The target is ribonucleoside-diphosphate reductase from Frankiaceae, possibly a single domain of it.

Target sequence: MSIERNCLVDATLTRETHTSGGMVRRAPRHRRSVTRAFTVGGAYGFLITSVHADGSLADIHLIMAKQGSTLRGMAETISSAISTGLAHGVPLATFVAQFTGLRFEPSGVTDDPEIPQAMSIIDYVVRRLALDFPPAGGSARGKF

Starting binder sequence: GLGPEEFIEAVAELRKKGYDITHEEHYELMRFAHDIADEYDPESEEDLKEYRREVEEYLKENQ

In silico complex, binder last:
Amino acid sequence: MSIERNCLVDATLTRETHTSGGMVRRAPRHRRSVTRAFTVGGAYGFLITSVHADGSLADIHLIMAKQGSTLRGMAETISSAISTGLAHGVPLATFVAQFTGLRFEPSGVTDDPEIPQAMSIIDYVVRRLALDFPPAGGSARGKF
Amino acid sequence: GLGPEEFIEAVAELRKKGYDITHEEHYELMRFAHDIADEYDPESEEDLKEYRREVEEYLKENQ
Repeated sequence: MSIERNCLVDATLTRETHTSGGMVRRAPRHRRSVTRAFTVGGAYGFLITSVHADGSLADIHLIMAKQGSTLRGMAETISSAISTGLAHGVPLATFVAQFTGLRFEPSGVTDDPEIPQAMSIIDYVVRRLALDFPPAGGSARGKF
Repeated sequence: GLGPEEFIEAVAELRKKGYDITHEEHYELMRFAHDIADEYDPESEEDLKEYRREVEEYLKENQ
């Protein structure tokens, strides 16, 4: 004779609550930053990146164009949005996949020998980030 | 107007002076330095000196 086990309700290991506000990865206020000057199609800017202690990308800032211009506003907006996404766990690869190859002006020849032409500012930026912060299968740190 | 080397150098000089600059302060400082650069003549030592003073004063006022 055997006693068949009924399906029993397990003691739950932990309660799980999904809140976006509780899943932000905070970076230290003092963290390693790199500033890169760049040109795309004659337009000039700075890409500022910072990293977590483990070398993974924490956030980005874009500085370009005249204060108050549309290009300035859009550059600040997209870099802020990417940085917020990163803080909430969106992988860099997601942004790279979405923005590589987007076509809009300014575009063209760059001053970066590893990316000699770009289709747009954001095409350049995400390709630069992908080179500096490769997927986890390789190095988890950006190169400086 | 001043160019990228002048912005970068102005900020780097503040670190050498011993200012304790957070990442966000660095970004805001670079942004300010970029935004005022057109007002200064790179061939004028007086302008370069004033530029660096303005950048330093910005950091002091904004911590």

All structures and binding effects described here are computed predictions, which only experiments could confirm.

## Trial 1: position 22

The mutation p.Thr22Ser leaves the score about level with that of the starting design, which remains the baseline. In a binder loop, Thr22 rests against target His30. Serine keeps that contact and also reaches target Arg29, which gains a salt bridge with binder Glu25. The threonine methyl group appears dispensable, and the added contacts bring no evident advantage.

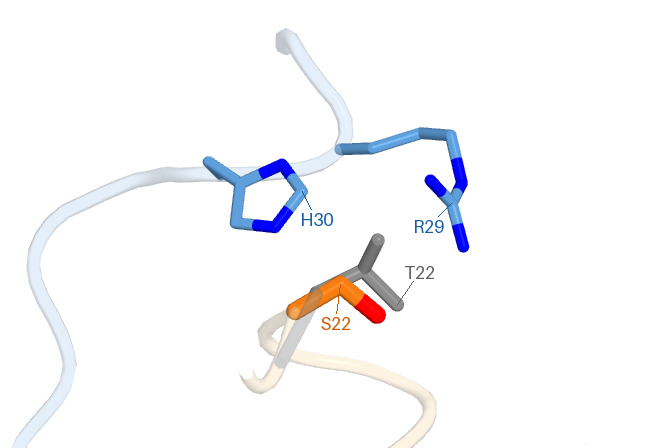
Close-up of p.Thr22Ser, with the old side chain in gray, the new one in orange, and target Arg29 and His30 in blue. Each close-up shows one of several predicted models, with close polar atoms joined by dashes; a bond that most other predictions lack is treated as absent in the text.

## Trial 2: position 23

With p.His23Glu, the design is inferior by the score. His23, in binder helix 2, forms a backbone hydrogen bond with target Arg29, lies against Arg31, Ser33 and Ser50, and hydrogen-bonds to Ser33 and Asp59. The variant cannot be placed reliably on the target. A plausible reason is that glutamate removes a ring able to donate hydrogen bonds and puts negative charge beside target Asp59.

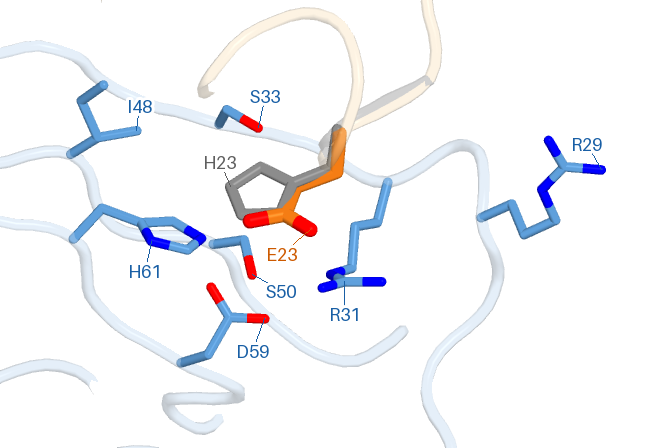
The mutation p.His23Glu, laid onto the baseline pose, among target Arg29, Arg31, Ser33, Ser50 and Asp59.

## Trial 3: positions 4, 8 and 20

The model rates p.Pro4Arg/p.Ile8Leu/p.Asp20Leu less likely to bind. In binder helix 1, Arg4 trades proline's contact with target Tyr44 for Ala37 and a salt bridge to Asp111, while Leu8 meets target Phe46 more fully. Loop residue 20 now leans on target His30 instead of hydrogen-bonding to it.

Losses elsewhere may outweigh these gains: binder His26 lets go of target Thr35 and Ile48, and binder Met30 exchanges target Phe46 for Thr35.

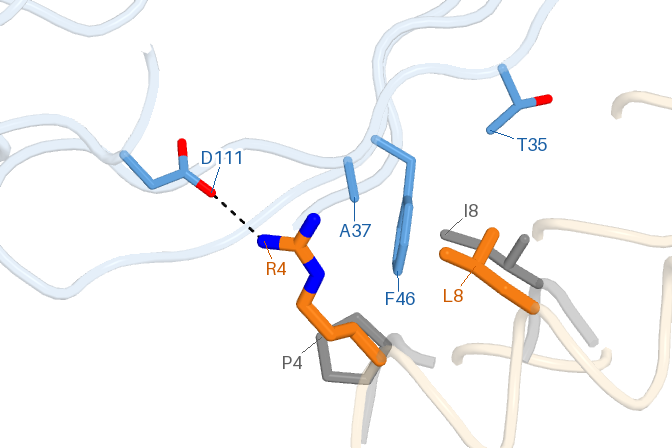
The mutations p.Pro4Arg/p.Ile8Leu with target Thr35, Ala37, Phe46 and Asp111.

## Trial 4: positions 8, 24 and 31

The combination p.Ile8Phe/p.Glu24Met/p.Arg31Asn is far inferior by the score and yields no dependable pose. In the baseline, binder Glu24 pairs with target Arg31 and hydrogen-bonds to His61, while the binder's own Arg31 pairs with target Glu76. Neutral replacements cannot form these salt bridges, and phenylalanine adds bulk where binder Ile8 only grazes target Phe46. Any of the three could contribute.

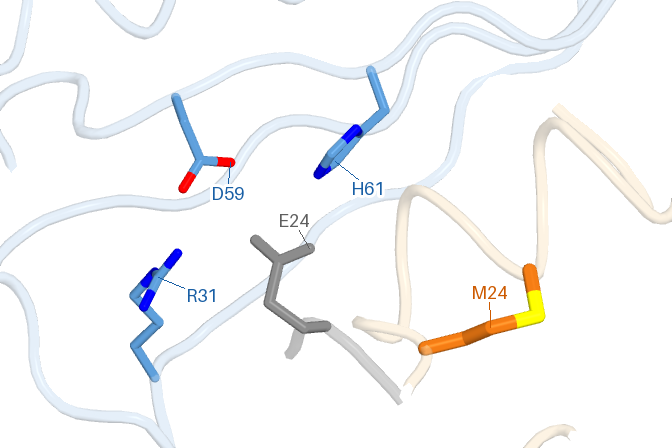
The mutation p.Glu24Met, laid onto the baseline pose, beside target Arg31, Asp59 and His61.

## Trial 5: positions 24 and 30

By the model, p.Glu24Thr/p.Met30Trp is much less likely to bind, and its placement is uncertain. Binder Met30 normally lies across Phe46 and Ile48 on a target strand. A rigid indole may not fit where the flexible methionine does, although threonine also removes the charge and reach of binder Glu24, so the cause is unresolved.

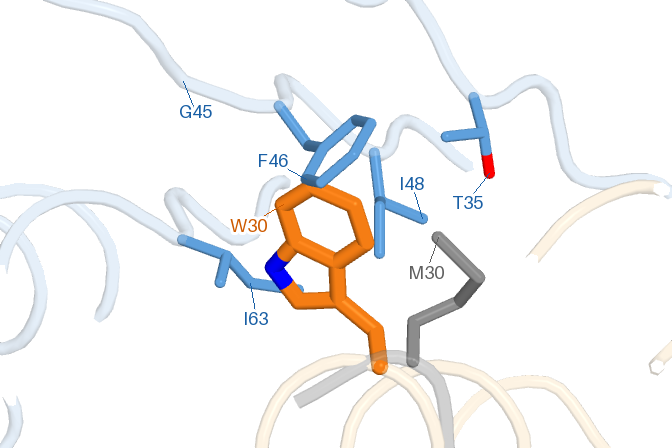
The mutation p.Met30Trp, laid onto the baseline pose, with target Thr35, Phe46, Ile48 and Ile63.

## Trial 6: positions 4, 7 and 24

The variant p.Pro4Ala/p.Phe7Leu/p.Glu24Asp is superior by the score and becomes the baseline. Binder Ala4 still touches target Tyr44 and Phe46 and adds a backbone hydrogen bond to Tyr44. Binder Leu7 takes over phenylalanine's contact with Phe46. The shorter Asp24 only brushes target Arg31 and His61, so glutamate's salt bridge and hydrogen bond appear nonessential. It also no longer crowds the like-charged target Asp59, which may help.

Elsewhere, binder His34 leaves target Phe46 and gains a hydrogen bond to the backbone of Ala65. Binder His23 loses its bond to target Ser33, and binder Tyr27 its contact with target Ile48. No single mutation can be credited.

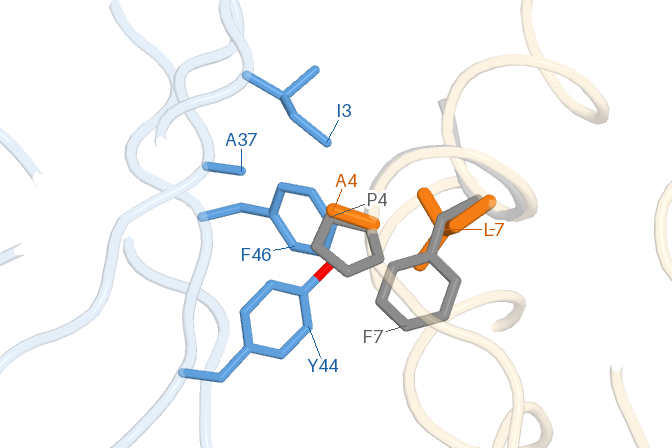
The mutations p.Pro4Ala/p.Phe7Leu near target Ala37, Tyr44 and Phe46.

## Trial 7: positions 24 and 30

Against the new baseline, p.Asp24Leu/p.Met30Leu is far inferior by the score. No trustworthy arrangement of the complex emerges. Leucine keeps binder position 30 hydrophobic, but its branched shape may suit target Phe46 and Ile48 poorly. Alternatively, binder Leu24 may be unwelcome beside the polar target residues Arg31 and His61.

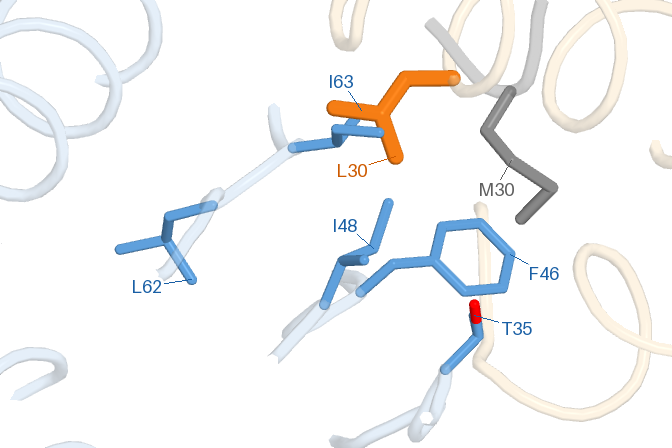
The mutation p.Met30Leu, laid onto the baseline pose, with target Thr35, Phe46, Ile48 and Ile63.

## Trial 8: positions 7, 27 and 30

Introducing p.Leu7Val/p.Tyr27Asp/p.Met30Gln makes binding much less likely, by the model, and leaves the pose undetermined. In the baseline, binder Tyr27 covers target His61 and Ile63, while binder Leu7 and Met30 meet target Phe46, with Met30 also reaching Ile48. Shorter or more polar replacements probably cover this largely hydrophobic surface less well.

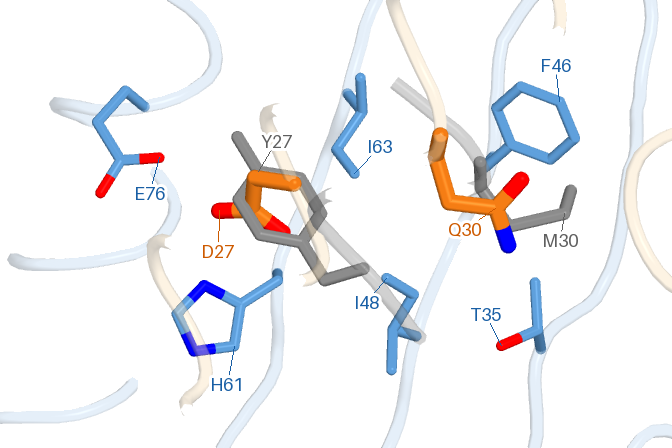
The mutations p.Tyr27Asp/p.Met30Gln with target Phe46, Ile48, His61 and Ile63.

## Trial 9: positions 22 and 27

The pair p.Thr22Asn/p.Tyr27Phe is about as likely to bind as the baseline, by the model, and is not carried forward. Binder Asn22 retains threonine's contact with target His30 but not Arg29. Binder Phe27 stays on target His61 and Ile63 and adds Ile48. Either both mutations are tolerated or their effects cancel.

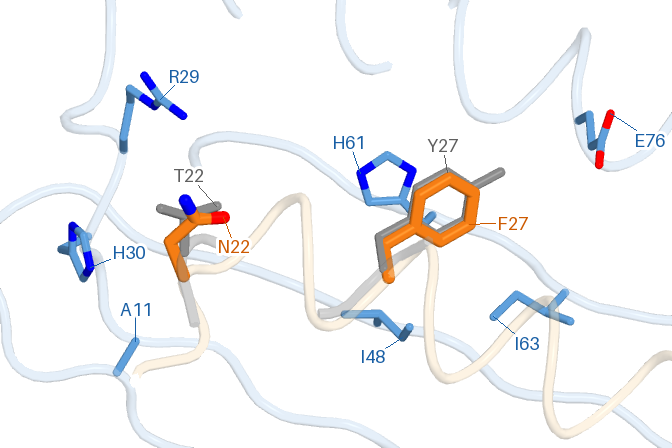
The mutations p.Thr22Asn/p.Tyr27Phe with target Arg29, His30, Ile48, His61 and Ile63.

## Trial 10: position 27

On its own, p.Tyr27Phe is roughly equivalent by the score, so the baseline keeps tyrosine. Both rings sit against target His61 and Ile63. Because only the hydroxyl is removed, the result suggests that the ring does the useful work at this binder position.

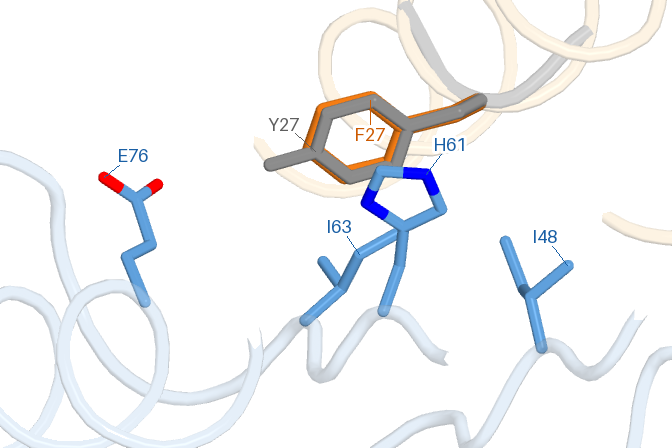
The mutation p.Tyr27Phe beside target Ile48, His61, Ile63 and Glu76.

## Trial 11: position 7

The mutation p.Leu7Gln makes the design much more likely to bind, by the model, and enters the baseline. Binder Gln7 preserves leucine's contact with target Phe46 and adds a hydrogen bond to Tyr44, which loses its bond to the backbone of binder Ala4. Glutamine probably suits this aromatic pair because its methylene groups can lie against a ring while its amide offers a polar partner.

Binder Ile8 also gains contact with target Thr35, and binder His23 recovers its hydrogen bond to target Ser33.

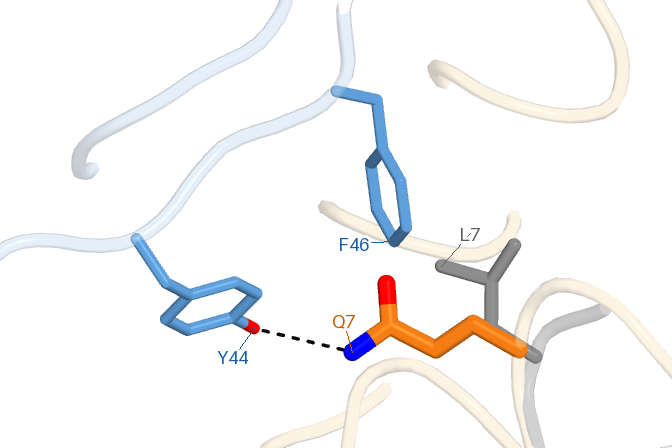
The mutation p.Leu7Gln beside target Tyr44 and Phe46.

## Trial 12: positions 4 and 21

By the score, p.Ala4Pro/p.Ile21Arg is superior, and both mutations are carried forward. The restored binder Pro4 touches target Tyr44 and Phe46 as alanine does, and Arg21, like isoleucine, only skims target His30. Binder Ile8 and Asp20 ease away from target Thr35 and His30, respectively. These contacts do not explain the gain, though proline might steady the start of helix 1.

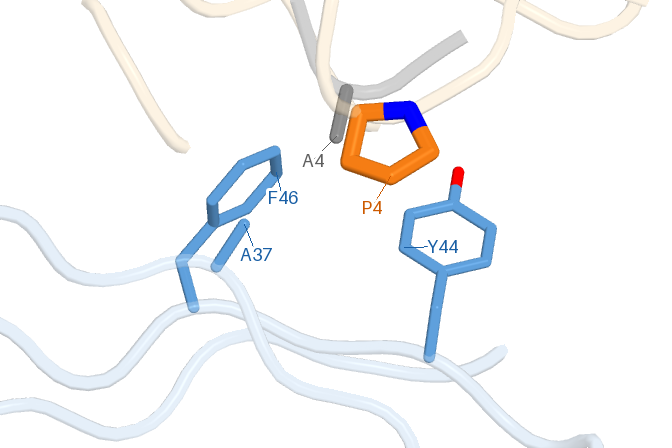
The mutation p.Ala4Pro with target Ala37, Tyr44 and Phe46.

## Trial 13: positions 22 and 31

With p.Thr22Val/p.Arg31Thr, the design is far inferior by the score and has no reliable placement. Valine removes the hydroxyl of binder Thr22, beside target Arg29 and His30. Threonine at binder position 31 cannot keep the salt bridge to target Glu76, though it removes a like charge near Arg72. Losing that bridge is a plausible cause, but the loop mutation may matter too.

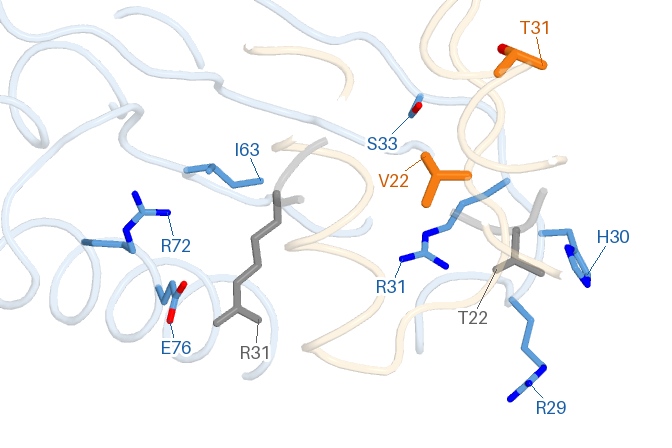
The mutations p.Thr22Val/p.Arg31Thr with target Arg29, His30, Arg72 and Glu76.

## Trial 14: positions 4, 21 and 35

The model finds p.Pro4Leu/p.Arg21Glu/p.Asp35Ala much less likely to bind. Binder Ala35 gives up aspartate's salt bridge to target Arg72, Leu4 spreads onto target Ala37 and Gly45, and residue 21 stays peripheral despite its reversed charge.

The binder shifts. Its Asp20 gains a backbone hydrogen bond with target His30, but its Gln7 and His34 lose their bonds to target Tyr44, and its His26 leaves target Ile48. Both the shift and the missing salt bridge could be costly.

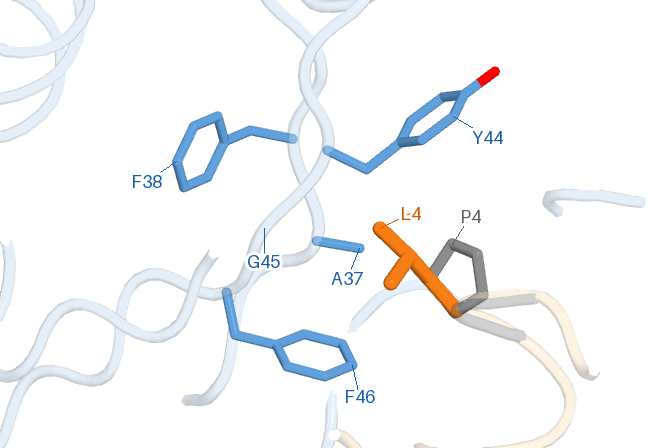
The mutation p.Pro4Leu near target Ala37, Tyr44, Gly45 and Phe46.

## Trial 15: positions 2, 4 and 22

The variant p.Leu2Gly/p.Pro4Met/p.Thr22Ser is far inferior by the score. Binder Gly2 loses a glancing contact with target Tyr44, while Met4 and Ser22 keep their predecessors' partners. The pose nevertheless moves, breaking the hydrogen bonds from binder Gln7 and His23 to target Tyr44 and Ser33 and separating binder His26 from target Ile48. A salt bridge from binder Glu25 to target Arg29 does not compensate. Since Ser22 is neutral in trial 1, the N-terminal mutations are the likelier cause.

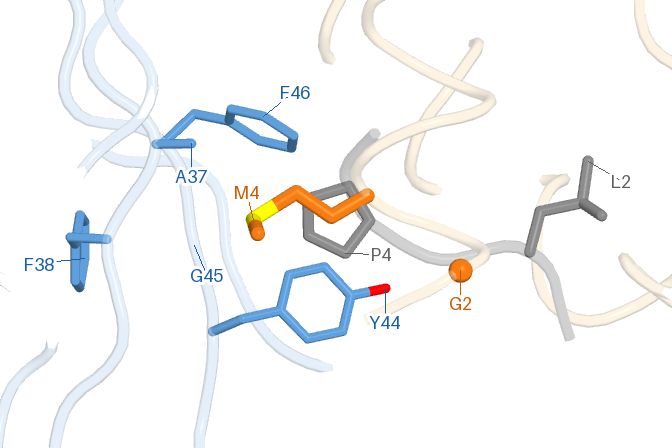
The mutations p.Leu2Gly/p.Pro4Met with target Ala37, Tyr44 and Phe46.

## Trial 16: position 27

By the model, p.Tyr27Asp alone makes binding much less likely. Binder Tyr27 covers target Ile48, His61 and Ile63, and with aspartate there the complex has no well-defined pose. Given that phenylalanine is tolerated, the likely problem is exchanging a broad ring for a small charged group that is costly to bury against isoleucines.

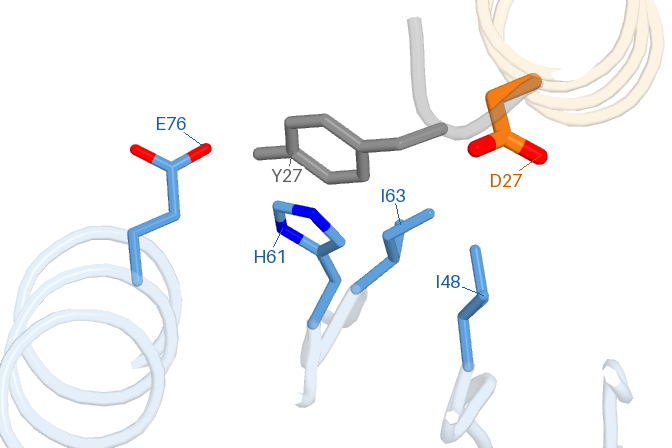
The mutation p.Tyr27Asp, laid onto the baseline pose, with target Ile48, His61, Ile63 and Glu76.

## Trial 17: positions 31 and 35

The pair p.Arg31Gln/p.Asp35Glu is inferior by the score. Binder Gln31 touches target Ile63 and replaces the salt bridge to Glu76 with a hydrogen bond. Binder Glu35, though still negative, loses target Arg72 and only grazes Gln67, suggesting that length matters as well as charge. A new contact between binder Ile8 and target Ala37 does not offset these changes.

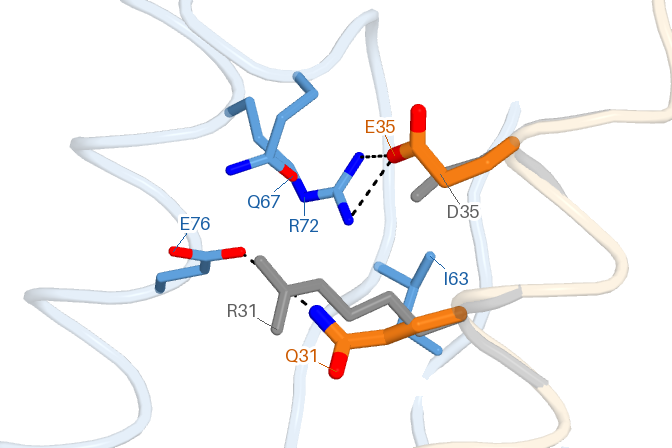
The mutations p.Arg31Gln/p.Asp35Glu with target Ile63, Gln67, Arg72 and Glu76.

## Trial 18: positions 20, 27 and 34

Combining p.Asp20Glu/p.Tyr27Phe/p.His34Leu gives a design much less likely to bind, by the model. Binder Glu20 loses only a faint contact with target His30, and Phe27 keeps tyrosine's partners. Binder Leu34 nestles among target Tyr44, Phe46, Ile63 and Ala65, but lacks histidine's hydrogen bonds to Tyr44 and the Ala65 backbone. That makes position 34 the leading suspect, although this trial does not isolate it.

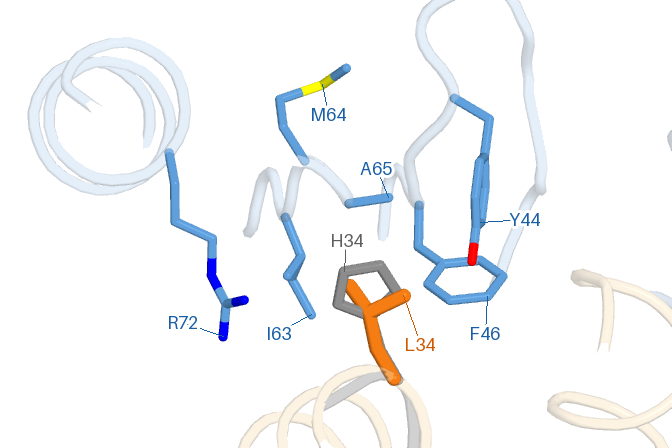
The mutation p.His34Leu among target Tyr44, Phe46, Ile63, Met64 and Ala65.

## Trial 19: position 34

The single mutation p.His34Ile is far inferior by the score. Binder Ile34 meets target Phe46 and Ile63 but loses Met64 and the hydrogen bonds to Tyr44 and Ala65. As the binder repositions, its Ile8 and His23 gain contacts, while its Gln7 loses the bond to target Tyr44 and its His26 leaves target Ile48. Hydrophobic contact apparently cannot replace the polar ring, which may help set the binder's orientation.

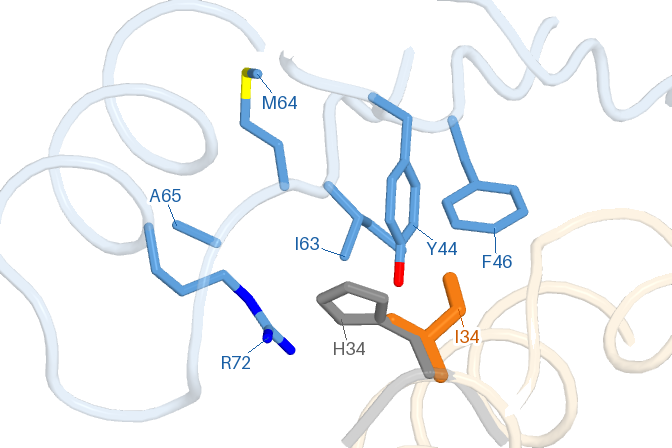
The mutation p.His34Ile among target Tyr44, Phe46, Ile63, Met64 and Ala65.

## The resulting design

The best design overall is the baseline from trial 12. It differs from the start by p.Phe7Gln/p.Ile21Arg/p.Glu24Asp, is far superior to it by the score, and has a confidently predicted interface.

Final binder sequence: GLGPEEQIEAVAELRKKGYDRTHDEHYELMRFAHDIADEYDPESEEDLKEYRREVEEYLKENQ

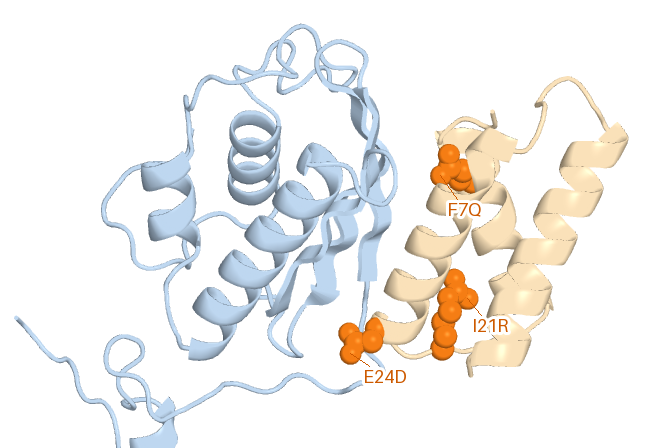
The whole final complex, with the target in pale blue, the binder in pale orange, and side chains that differ from the start as orange spheres.

## What the predictions favor

The predictions favor a binder that covers the target's hydrophobic strand residues and surrounds that patch with hydrogen bonds. At the center, binder position 27 suits tyrosine or phenylalanine against target Ile48, His61 and Ile63. Binder Met30 covers target Phe46 and Ile48, and its replacements all fare poorly, though always alongside other mutations.

Around this center, the clearest single gain is binder Gln7, which hydrogen-bonds to target Tyr44 while lying against Phe46. Histidine is favored at binder position 23, facing target Ser33 and Asp59, and at position 34, facing target Tyr44 and the Ala65 backbone. Combined mutations suggest keeping binder Arg31 and Asp35 paired with target Glu76 and Arg72. Binder His26 and Asp38 engage target Thr35 and Lys66 but are untested.

The predictions argue against aspartate at binder position 27, glutamate at 23 and aliphatic side chains at 34. Less directly, they favor a compact residue such as proline at position 4 over a long one, and an acidic residue at 24. Added contacts tend not to help when they come at the expense of the established hydrogen bonds.